# Shaping a minibinder against group IID secretory phospholipase A2

Target sequence: MRLALLCGLLLAGITATQGGLLNLNKMVTHMTGKKAFFSYWPYGCHCGLGGKGQPKDATDWCCQKHDCCYAHLKIDGCKSLTDNYKYSISQGTIQCSDNGSWCERQLCACDKEVALCLKQNLDSYNKRLRYYWRPRCKGKTPAC

Starting binder sequence: NPHAGEIAELEAEIEATQQQADALGQIIFNNFKAIIAYLLANDPRAAIVEMDAKEKTREAQKLYKIISQKEARIDALQ

Predicted starting complex, target first:
């Protein structure tokens, strides 16, 4: 009984330690070729922790939209840090698993959308916006 | 350009500062992984590591400010 419980906890621990944010990091890294946390955490006014003000560029807009996607799912009770979806990437195509919970499928969709958006805007990625000083984020924060 | 020497010095200072910011970035990433592990274990140390990650992020943002100032100086010299 305790051994079976330990085996269950070990399997759950392995799945849980990878969390949704680790999936996001891997997905973005695959699609962009950039080390995602080092390139997008933080970036501009909306990539990474928090978000306010007018997005600085197309890459920053991708993050604003992703923040809105997560905010909608939080209202629906999803937990982005610990809900762990499955996905695959083949030839630049991201496939979210159909077998997960509703929250897992929706989190995967949010992350797929931002990964594609960031890839599409790589040509305008601005190194100067990495570690942007957030008090300079001014203007109307776009509505979701 | 009569300012080529100053520009080269500023560029070297920017690169050195960027390397410091990158090192802080690796620390912040490791802190993020630790926060996830502590949250999964219901360990209150998650809050302590989060505070350190925020402090390191503020420090990296100050380095970016210095880089931005030096870049503006280079633009003014061209």
């Amino acid at each position: 009984m305790r051994l079976a419980l330990l085996c269950g906890l070990l399997l759950a621990g392995i799945t849980a330690t990878q969390g949704g944010l680790l999936n996001l990091n891997k997905m973005v890294t695959h699609m962009t070729g950039k080390k995602a946390f080092f390139s997008y955490w933080p970036y501009g006014c909306h990539c990474g922790l928090g978000g306010k003000g007018q997005p600085k560029d197309a890459t920053d807009w991708c993050c604003q939209k992703h923040d809105c996607c997560y905010a909608h799912l939080k209202i629906d009770g999803c937990k982005s840090l610990t809900d762990n979806y499955k996905y695959s990437i083949s030839q630049g195509t991201i496939q979210c698993s159909d077998n997960g919970s509703w929250c897992e499928r929706q989190l995967c969709a949010c992350d797929k959308e931002v990964a594609l958006c960031l890839k599409q805007n790589l040509d305008s990625y601005n190194k100067r916006l990495r570690y942007y000083w957030r008090p300079r984020c001014k203007g109307k924060t776009p509505a979701c | 350009n009569p300012h080529a020497g100053e520009i080269a010095e500023l560029e070297a200072e920017i690169e050195a500062t960027q390397q410091q910011a990158d090192a802080l970035g690796q620390i912040i990433f490791n802190n993020f992984k630790a926060i996830i592990a502590y949250l999964l274990a219901n360990d209150p140390r998650a809050a302590i590591v989060e505070m350190d990650a925020k402090e390191k992020t503020r420090e990296a943002q100050k380095l970016y400010k210095i880089i931005s100032q030096k870049e503006a100086r280079i633009d003014a010299l061209q």

The target is group IID secretory phospholipase A2, an enzyme that hydrolyses phospholipids. The site considered here includes its nonpolar Leu21, Leu22, Phe37, Phe38, Trp41 and Leu49, along with a basic and aromatic stretch containing Lys127, Arg128, Arg130, Tyr131 and Trp133.

All structures and outcomes here come from computational modelling and scoring of the interface, not from experiment.

The binder has 78 residues, and the swaps fall in its first and second helices. The starting design, initially the best design so far, cannot be placed reliably on the target.

## 1. Positions 32 and 64

The first mutant has isoleucine in place of Phe32, in the first helix, and serine in place of Tyr64, in the second. Neither aromatic residue has known contacts.

The pair is predicted to be tolerated, scoring about level with the start, and is not kept. Placement remains uncertain, so this says little about either ring.

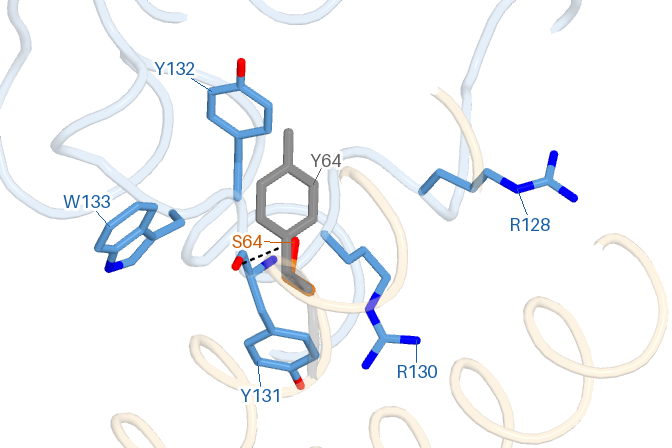
Serine (orange, new) in place of binder Tyr64 (gray, old), with target residues including Arg130, Tyr131 and Trp133 in blue. In every panel, a dashed line is a polar contact in that particular model; the description keeps to bonds found in a majority of the models.

## 2. Positions 39 and 64

Next come tryptophan in place of Leu39, in the first helix, and isoleucine in place of Tyr64, again without known partners.

Predicted affinity is lower than for the start. One side chain grows and the other loses its ring, but there is no dependable structure to explain the decline.

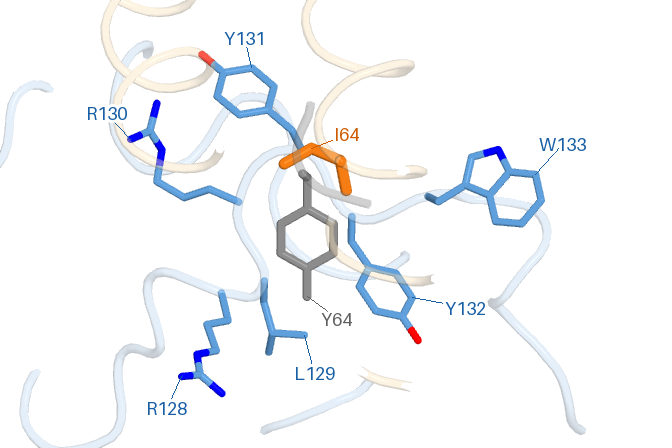
Isoleucine in place of binder Tyr64, with target Arg128 through Trp133.

## 3. Positions 25 and 61

This mutant puts tyrosine in place of Gly25 and valine in place of Gln61, one on each helix. The original contacts are unknown.

It is inferior to the start by the score. With its position on the target unresolved, neither the added ring nor the lost amide can be blamed.

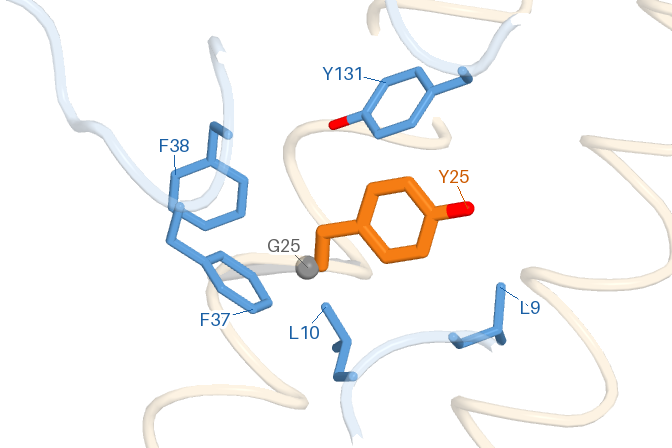
Tyrosine in place of binder Gly25, with target Phe37, Phe38 and Tyr131.

## 4. Positions 21 and 61

Leucine in place of Ala21 and tryptophan in place of Gln61 enlarge a residue on each helix, neither with established contacts.

The combination is predicted to be damaging. The extra nonpolar bulk yields no credible binding arrangement, and the cause of the loss stays open.

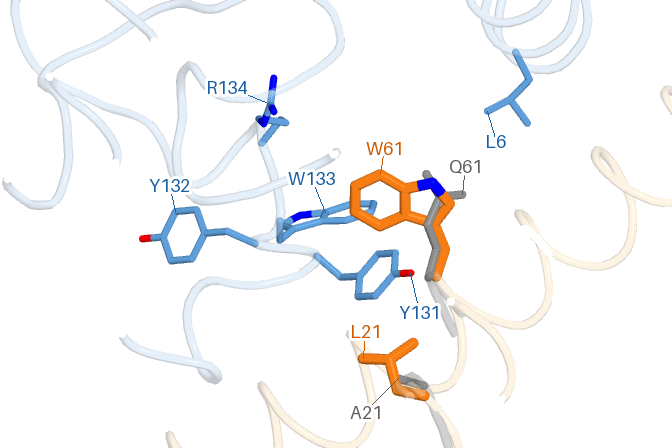
Tryptophan in place of binder Gln61 and leucine in place of Ala21, with target Tyr131, Tyr132 and Trp133.

## 5. Positions 22 and 32

The first helix receives leucine in place of Asp22 and tryptophan in place of Phe32. What the originals touch is uncertain.

Predicted affinity is essentially unchanged. Removing a charge and enlarging a ring leave the placement unsettled, and the starting design is retained.

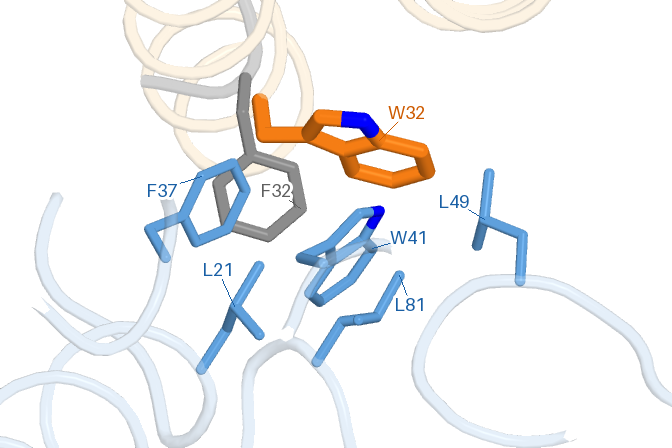
Tryptophan in place of binder Phe32, with target Leu21, Phe37 and Trp41.

## 6. Positions 26 and 64

Valine in place of Gln26, on the first helix, accompanies glutamate in place of Tyr64. Neither original has an assigned partner.

These swaps are predicted to be tolerated but bring no gain, and are dropped. Although the site has basic residues, this added acid gives no reliable docking.

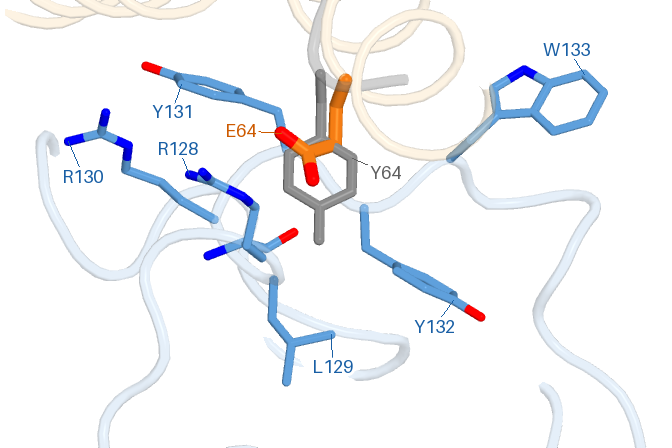
Glutamate in place of binder Tyr64, with target Arg128, Arg130 and Tyr131.

## 7. Positions 18 and 34

Aspartate in place of Gln18 and glutamate in place of Ala34 add negative charge to the first helix, where contacts are so far undefined.

Predicted affinity is higher, and this becomes the best design so far. The binder now has a credible placement, with Asp18 forming salt bridges to target Lys127 and Arg128. Glu34 has no lasting target contact, so charge pairing at position 18 is the likelier cause, though the swaps are not tested apart.

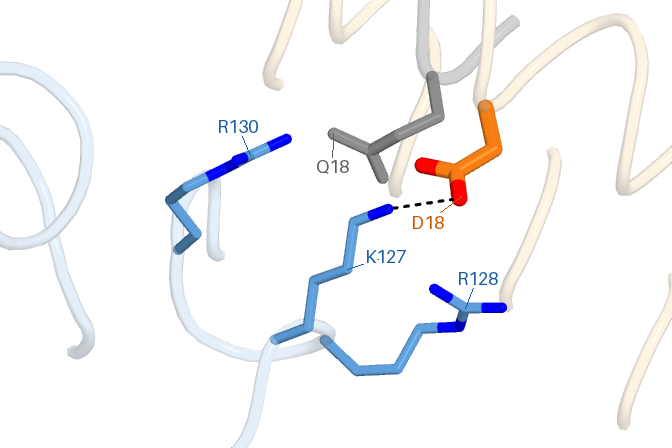
Aspartate in place of binder Gln18, with target Lys127, Arg128 and Arg130.

## 8. Positions 29 and 32

Here the swaps are leucine in place of Phe29 and isoleucine in place of Phe32. On the first helix, Phe29 rests against target Lys35, Phe37 and Phe38, and Phe32 against target Phe37 and Trp41.

The mutant is far inferior by the score and can no longer be positioned reliably. Both replacements are hydrophobic, which suggests that this aromatic patch needs the size or flat face of at least one ring.

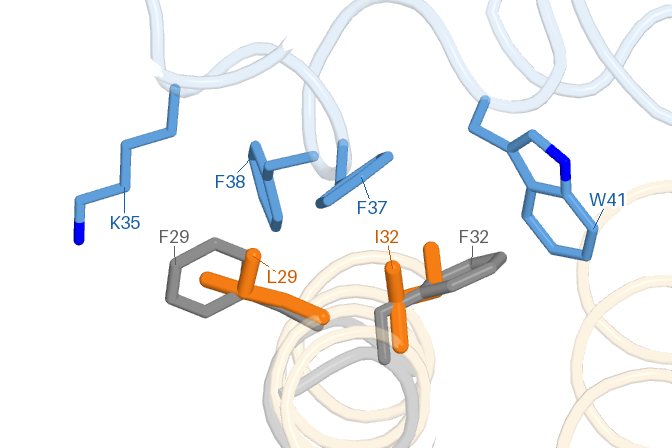
Leucine in place of binder Phe29 and isoleucine in place of Phe32, with target Lys35, Phe37, Phe38 and Trp41.

## 9. Positions 52 and 71

The second helix takes glutamate in place of Asp52, which has no persistent target contact, and tyrosine in place of Glu71, which forms a salt bridge with target Arg128.

The pair is predicted to be advantageous, and both swaps are carried forward. Tyr71 lies against Arg128, plausibly because an aromatic face suits arginine's flat, charged group, while Glu52 finds no steady partner.

The binder also shifts. Its Asp18 trades target Arg128 for Arg130, and its Gln26 and Leu39 reach target Phe38 and Thr82, respectively. Binder Phe29 leaves target Phe38, and binder Gln61 leaves target Trp133. The gain may reflect this whole rearrangement.

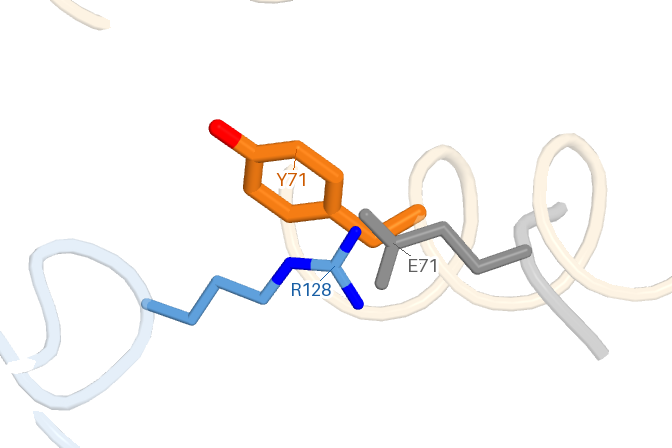
Tyrosine in place of binder Glu71, with target Arg128.

## 10. Positions 71 and 75

Leucine in place of Tyr71 and glycine in place of Asp75 alter the second helix beside target Arg128, which meets the ring and forms a salt bridge with the acid.

Predicted affinity is much lower, and no trustworthy placement remains. Losing these partners of Arg128 is a likely cause, and glycine may also weaken the helix.

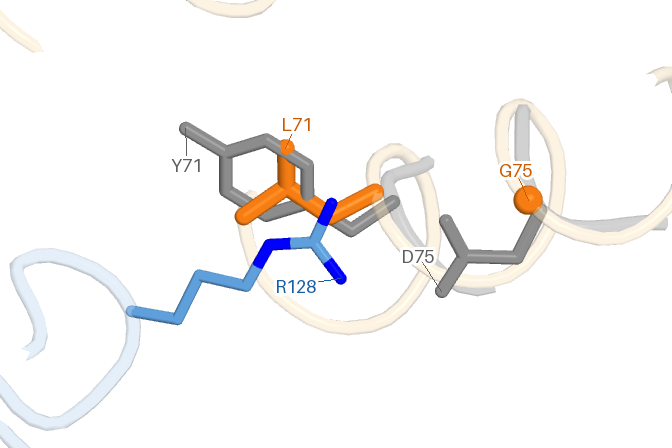
Leucine in place of binder Tyr71 and glycine in place of Asp75, with target Arg128.

## 11. Positions 18 and 71

Glutamine in place of Asp18 and glutamate in place of Tyr71 restore two starting residues. Asp18 pairs with target Lys127 and Arg130, while Tyr71 contacts target Arg128.

This reversal is predicted to be severely damaging, and the binder's position becomes uncertain. Mutant 7 docks with Glu71 present, so the loss of Asp18 is the stronger suspect. The remaining Glu34 and Glu52 evidently do not suffice.

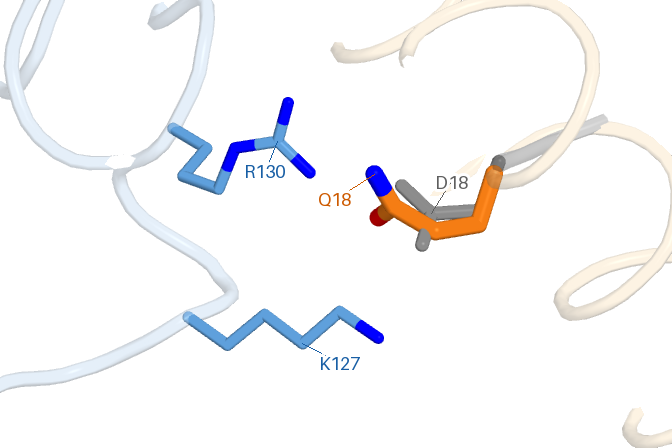
Glutamine in place of binder Asp18, with target Lys127 and Arg130.

## 12. Positions 21 and 26

This mutant carries phenylalanine in place of Ala21, which only grazes target Tyr131, and valine in place of Gln26, which leans on target Phe38.

By the score it is far inferior. Phe21 packs against Tyr131 and Val26 still meets Phe38, but the binder moves. Despite new contacts, including a salt bridge from its Glu15 to target Lys127, its Phe32 loses target Phe37 and Trp41, and its Leu39 loses target Thr82. Bulk at position 21 may lever the helix off the aromatic patch.

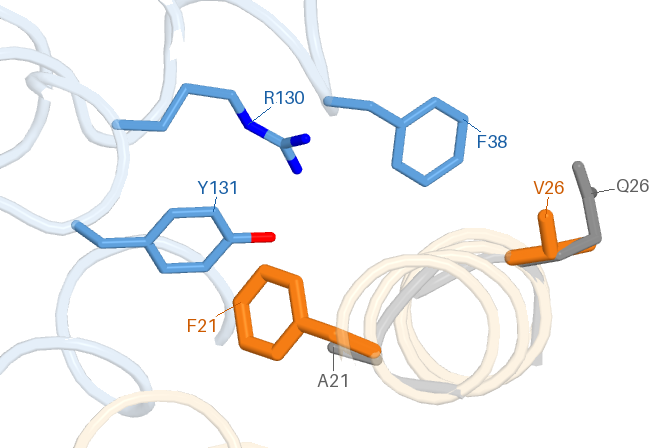
Valine in place of binder Gln26 and phenylalanine in place of Ala21, with target Phe38, Arg130 and Tyr131.

## 13. Positions 64 and 65

Glutamine in place of Tyr64 comes with histidine in place of Lys65. Tyr64 hydrogen-bonds to target Arg130 and packs against it and Tyr131, while Lys65 lies against target Trp133.

Predicted affinity is lower. Gln64 still touches Tyr131 and His65 touches Trp133, but position 64 loses Arg130, and binder Asp18 loses its bridge to target Lys127. A looser hold on the basic stretch may explain the drop.

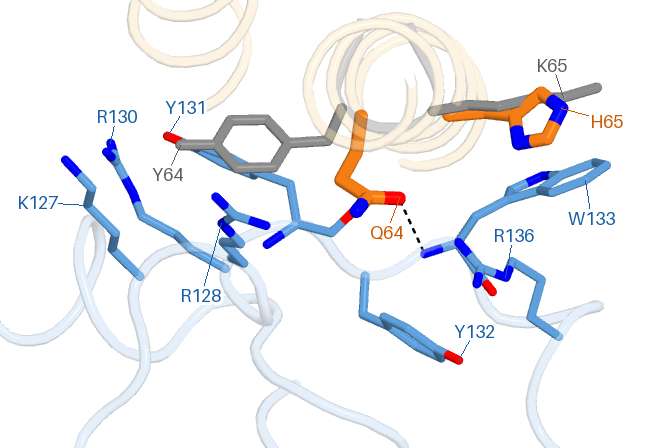
Glutamine in place of binder Tyr64 and histidine in place of Lys65, with target Arg130, Tyr131 and Trp133.

## 14. Positions 39 and 71

The swaps are tyrosine in place of Leu39, which contacts target Leu81 and Thr82, and glutamate in place of Tyr71, which contacts target Arg128.

Together they are predicted to be damaging. In a shifted arrangement, Tyr39 meets target Ile14 and hydrogen-bonds to the target's Gln18, and Glu71 pairs with Arg128. Other salt bridges reshuffle, with binder Asp75 losing Arg128, and binder Leu40 leaves Thr82. The new polar contacts apparently fail to repay those surrendered.

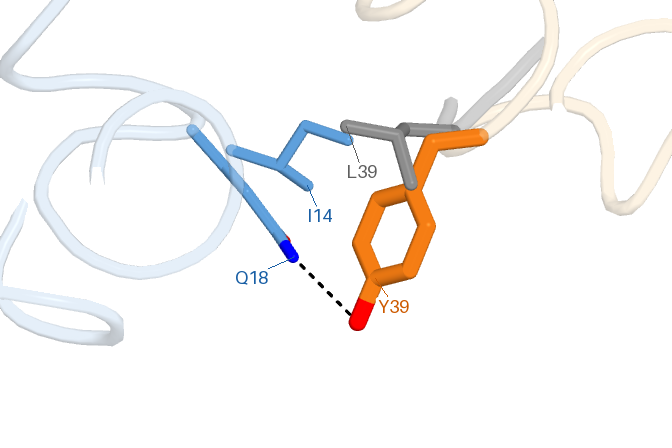
Tyrosine in place of binder Leu39, with target Ile14 and Gln18.

## 15. Positions 25 and 64

Methionine in place of Gly25 is paired with histidine in place of Tyr64. Gly25 only brushes target Phe37, Phe38 and Tyr131, while Tyr64 engages target Arg130 and Tyr131.

Predicted affinity is much higher, making this the best design so far. Met25 nestles against target Phe37, Phe38 and Trp41. His64 hydrogen-bonds to the backbone of Arg130 and keeps contact with Tyr131.

Flexible, nonpolar methionine probably fills space that glycine leaves empty, perhaps more easily than the rigid tyrosine of mutant 3. Its contribution cannot be separated from that of histidine.

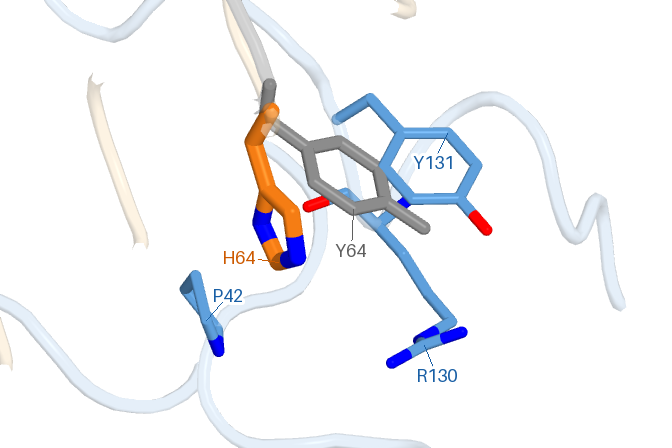
Histidine in place of binder Tyr64, with target Pro42, Arg130 and Tyr131.

## 16. Positions 50 and 64

The second helix receives valine in place of Glu50, which has no regular target partner, and glycine in place of His64, which meets target Tyr131 and the Arg130 backbone.

The result is far inferior by the score. Gly64 scarcely reaches Tyr131, and Val50 makes no stable contact. Elsewhere contacts are traded: binder Met25 gains target Pro42, for example, while binder Ile36 and Gln61 lose target Leu21 and Leu49. Removing histidine's ring and hydrogen bond is the likeliest cause, though either swap could destabilise the helix.

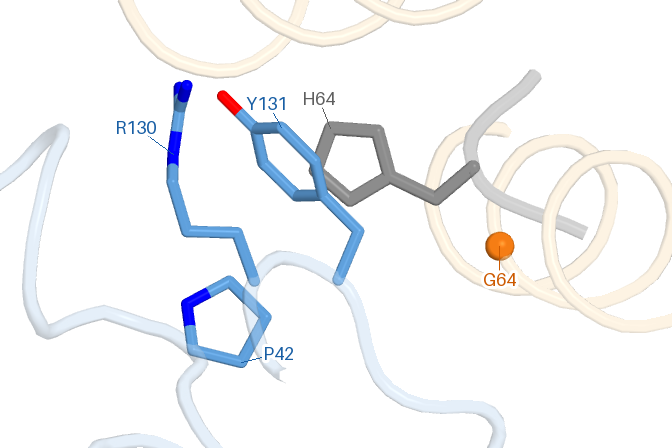
Glycine in place of binder His64, with target Pro42, Arg130 and Tyr131.

## 17. Positions 64 and 75

Aspartate in place of His64 changes a partner of target Arg130 and Tyr131, and threonine in place of Asp75 changes the acid paired with target Arg128.

The swaps are predicted to be strongly damaging, leaving no dependable model of the complex. Aspartate probably cannot reproduce the ring's packing, despite the nearby positive charge, and neutral threonine cannot form a salt bridge.

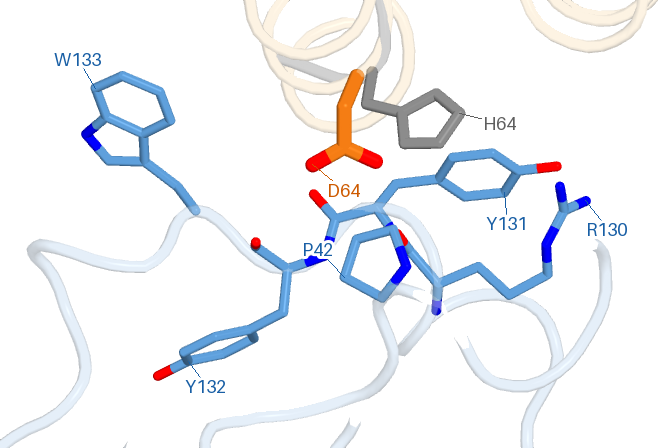
Aspartate in place of binder His64, with target Arg130, Tyr131 and Trp133.

## 18. Positions 25 and 29

This mutant has valine in place of Met25 and asparagine in place of Phe29. Met25 touches target Phe37, Phe38 and Trp41, while Phe29 now sits against target Leu22, Asn25 and Phe37.

Predicted affinity is far lower, and the docking becomes unreliable. Short, branched valine and polar asparagine probably cover this largely nonpolar surface poorly, and neither favors a helix.

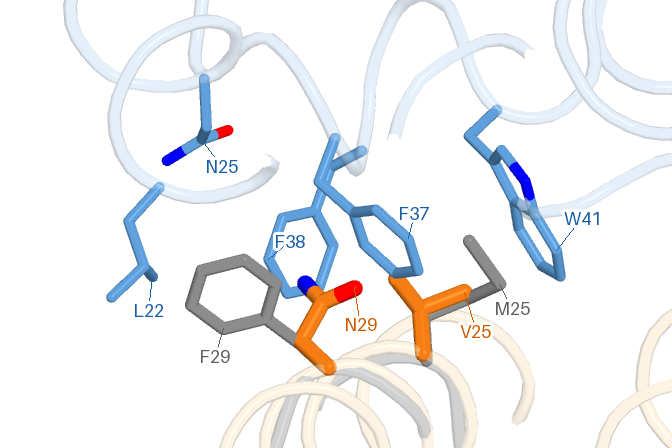
Valine in place of binder Met25 and asparagine in place of Phe29, with target Leu22, Asn25, Phe37, Phe38 and Trp41.

## What the target wants from a binder

The best design overall is mutant 15, with a confidently modelled interface and much higher predicted affinity than the start. It carries the new residues Asp18, Met25, Glu34, Glu52, His64 and Tyr71.

Final binder sequence: NPHAGEIAELEAEIEATDQQADALMQIIFNNFKEIIAYLLANDPRAAIVEMEAKEKTREAQKLHKIISQKYARIDALQ

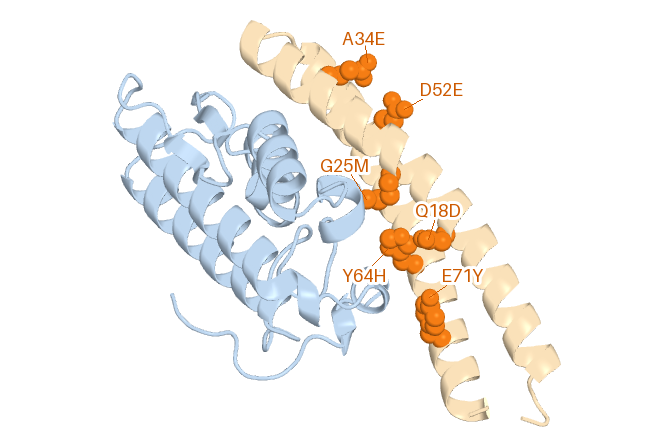
The final complex, with the target pale blue, the binder pale orange and side chains that differ from the start as orange spheres.

On the binder's first helix, the predictions favor a broad nonpolar face: flexible Met25 and aromatic Phe29 and Phe32, supported by Ile28 and Ile36, covering target Leu21, Leu22, Phe37, Phe38 and Trp41. Binder Leu39 and Leu40 extend this face to target Leu81 and Thr82.

Along the basic stretch, they favor well-placed acids together with rings. Binder Asp18 and Asp22 pair with target Arg130, and binder Asp75 with target Arg128. Position 64 suits a hydrogen-bonding ring such as histidine, and position 71 a tyrosine against target Arg128 and Tyr131. Binder Glu34 and Glu52 may simply be passengers.

The predictions disfavor shrinking the nonpolar face, removing the acids at binder positions 18 and 75, stripping the rings from 64 and 71, and adding bulk at 21 or 39. Because the swaps come in pairs, each preference for a single position remains an inference.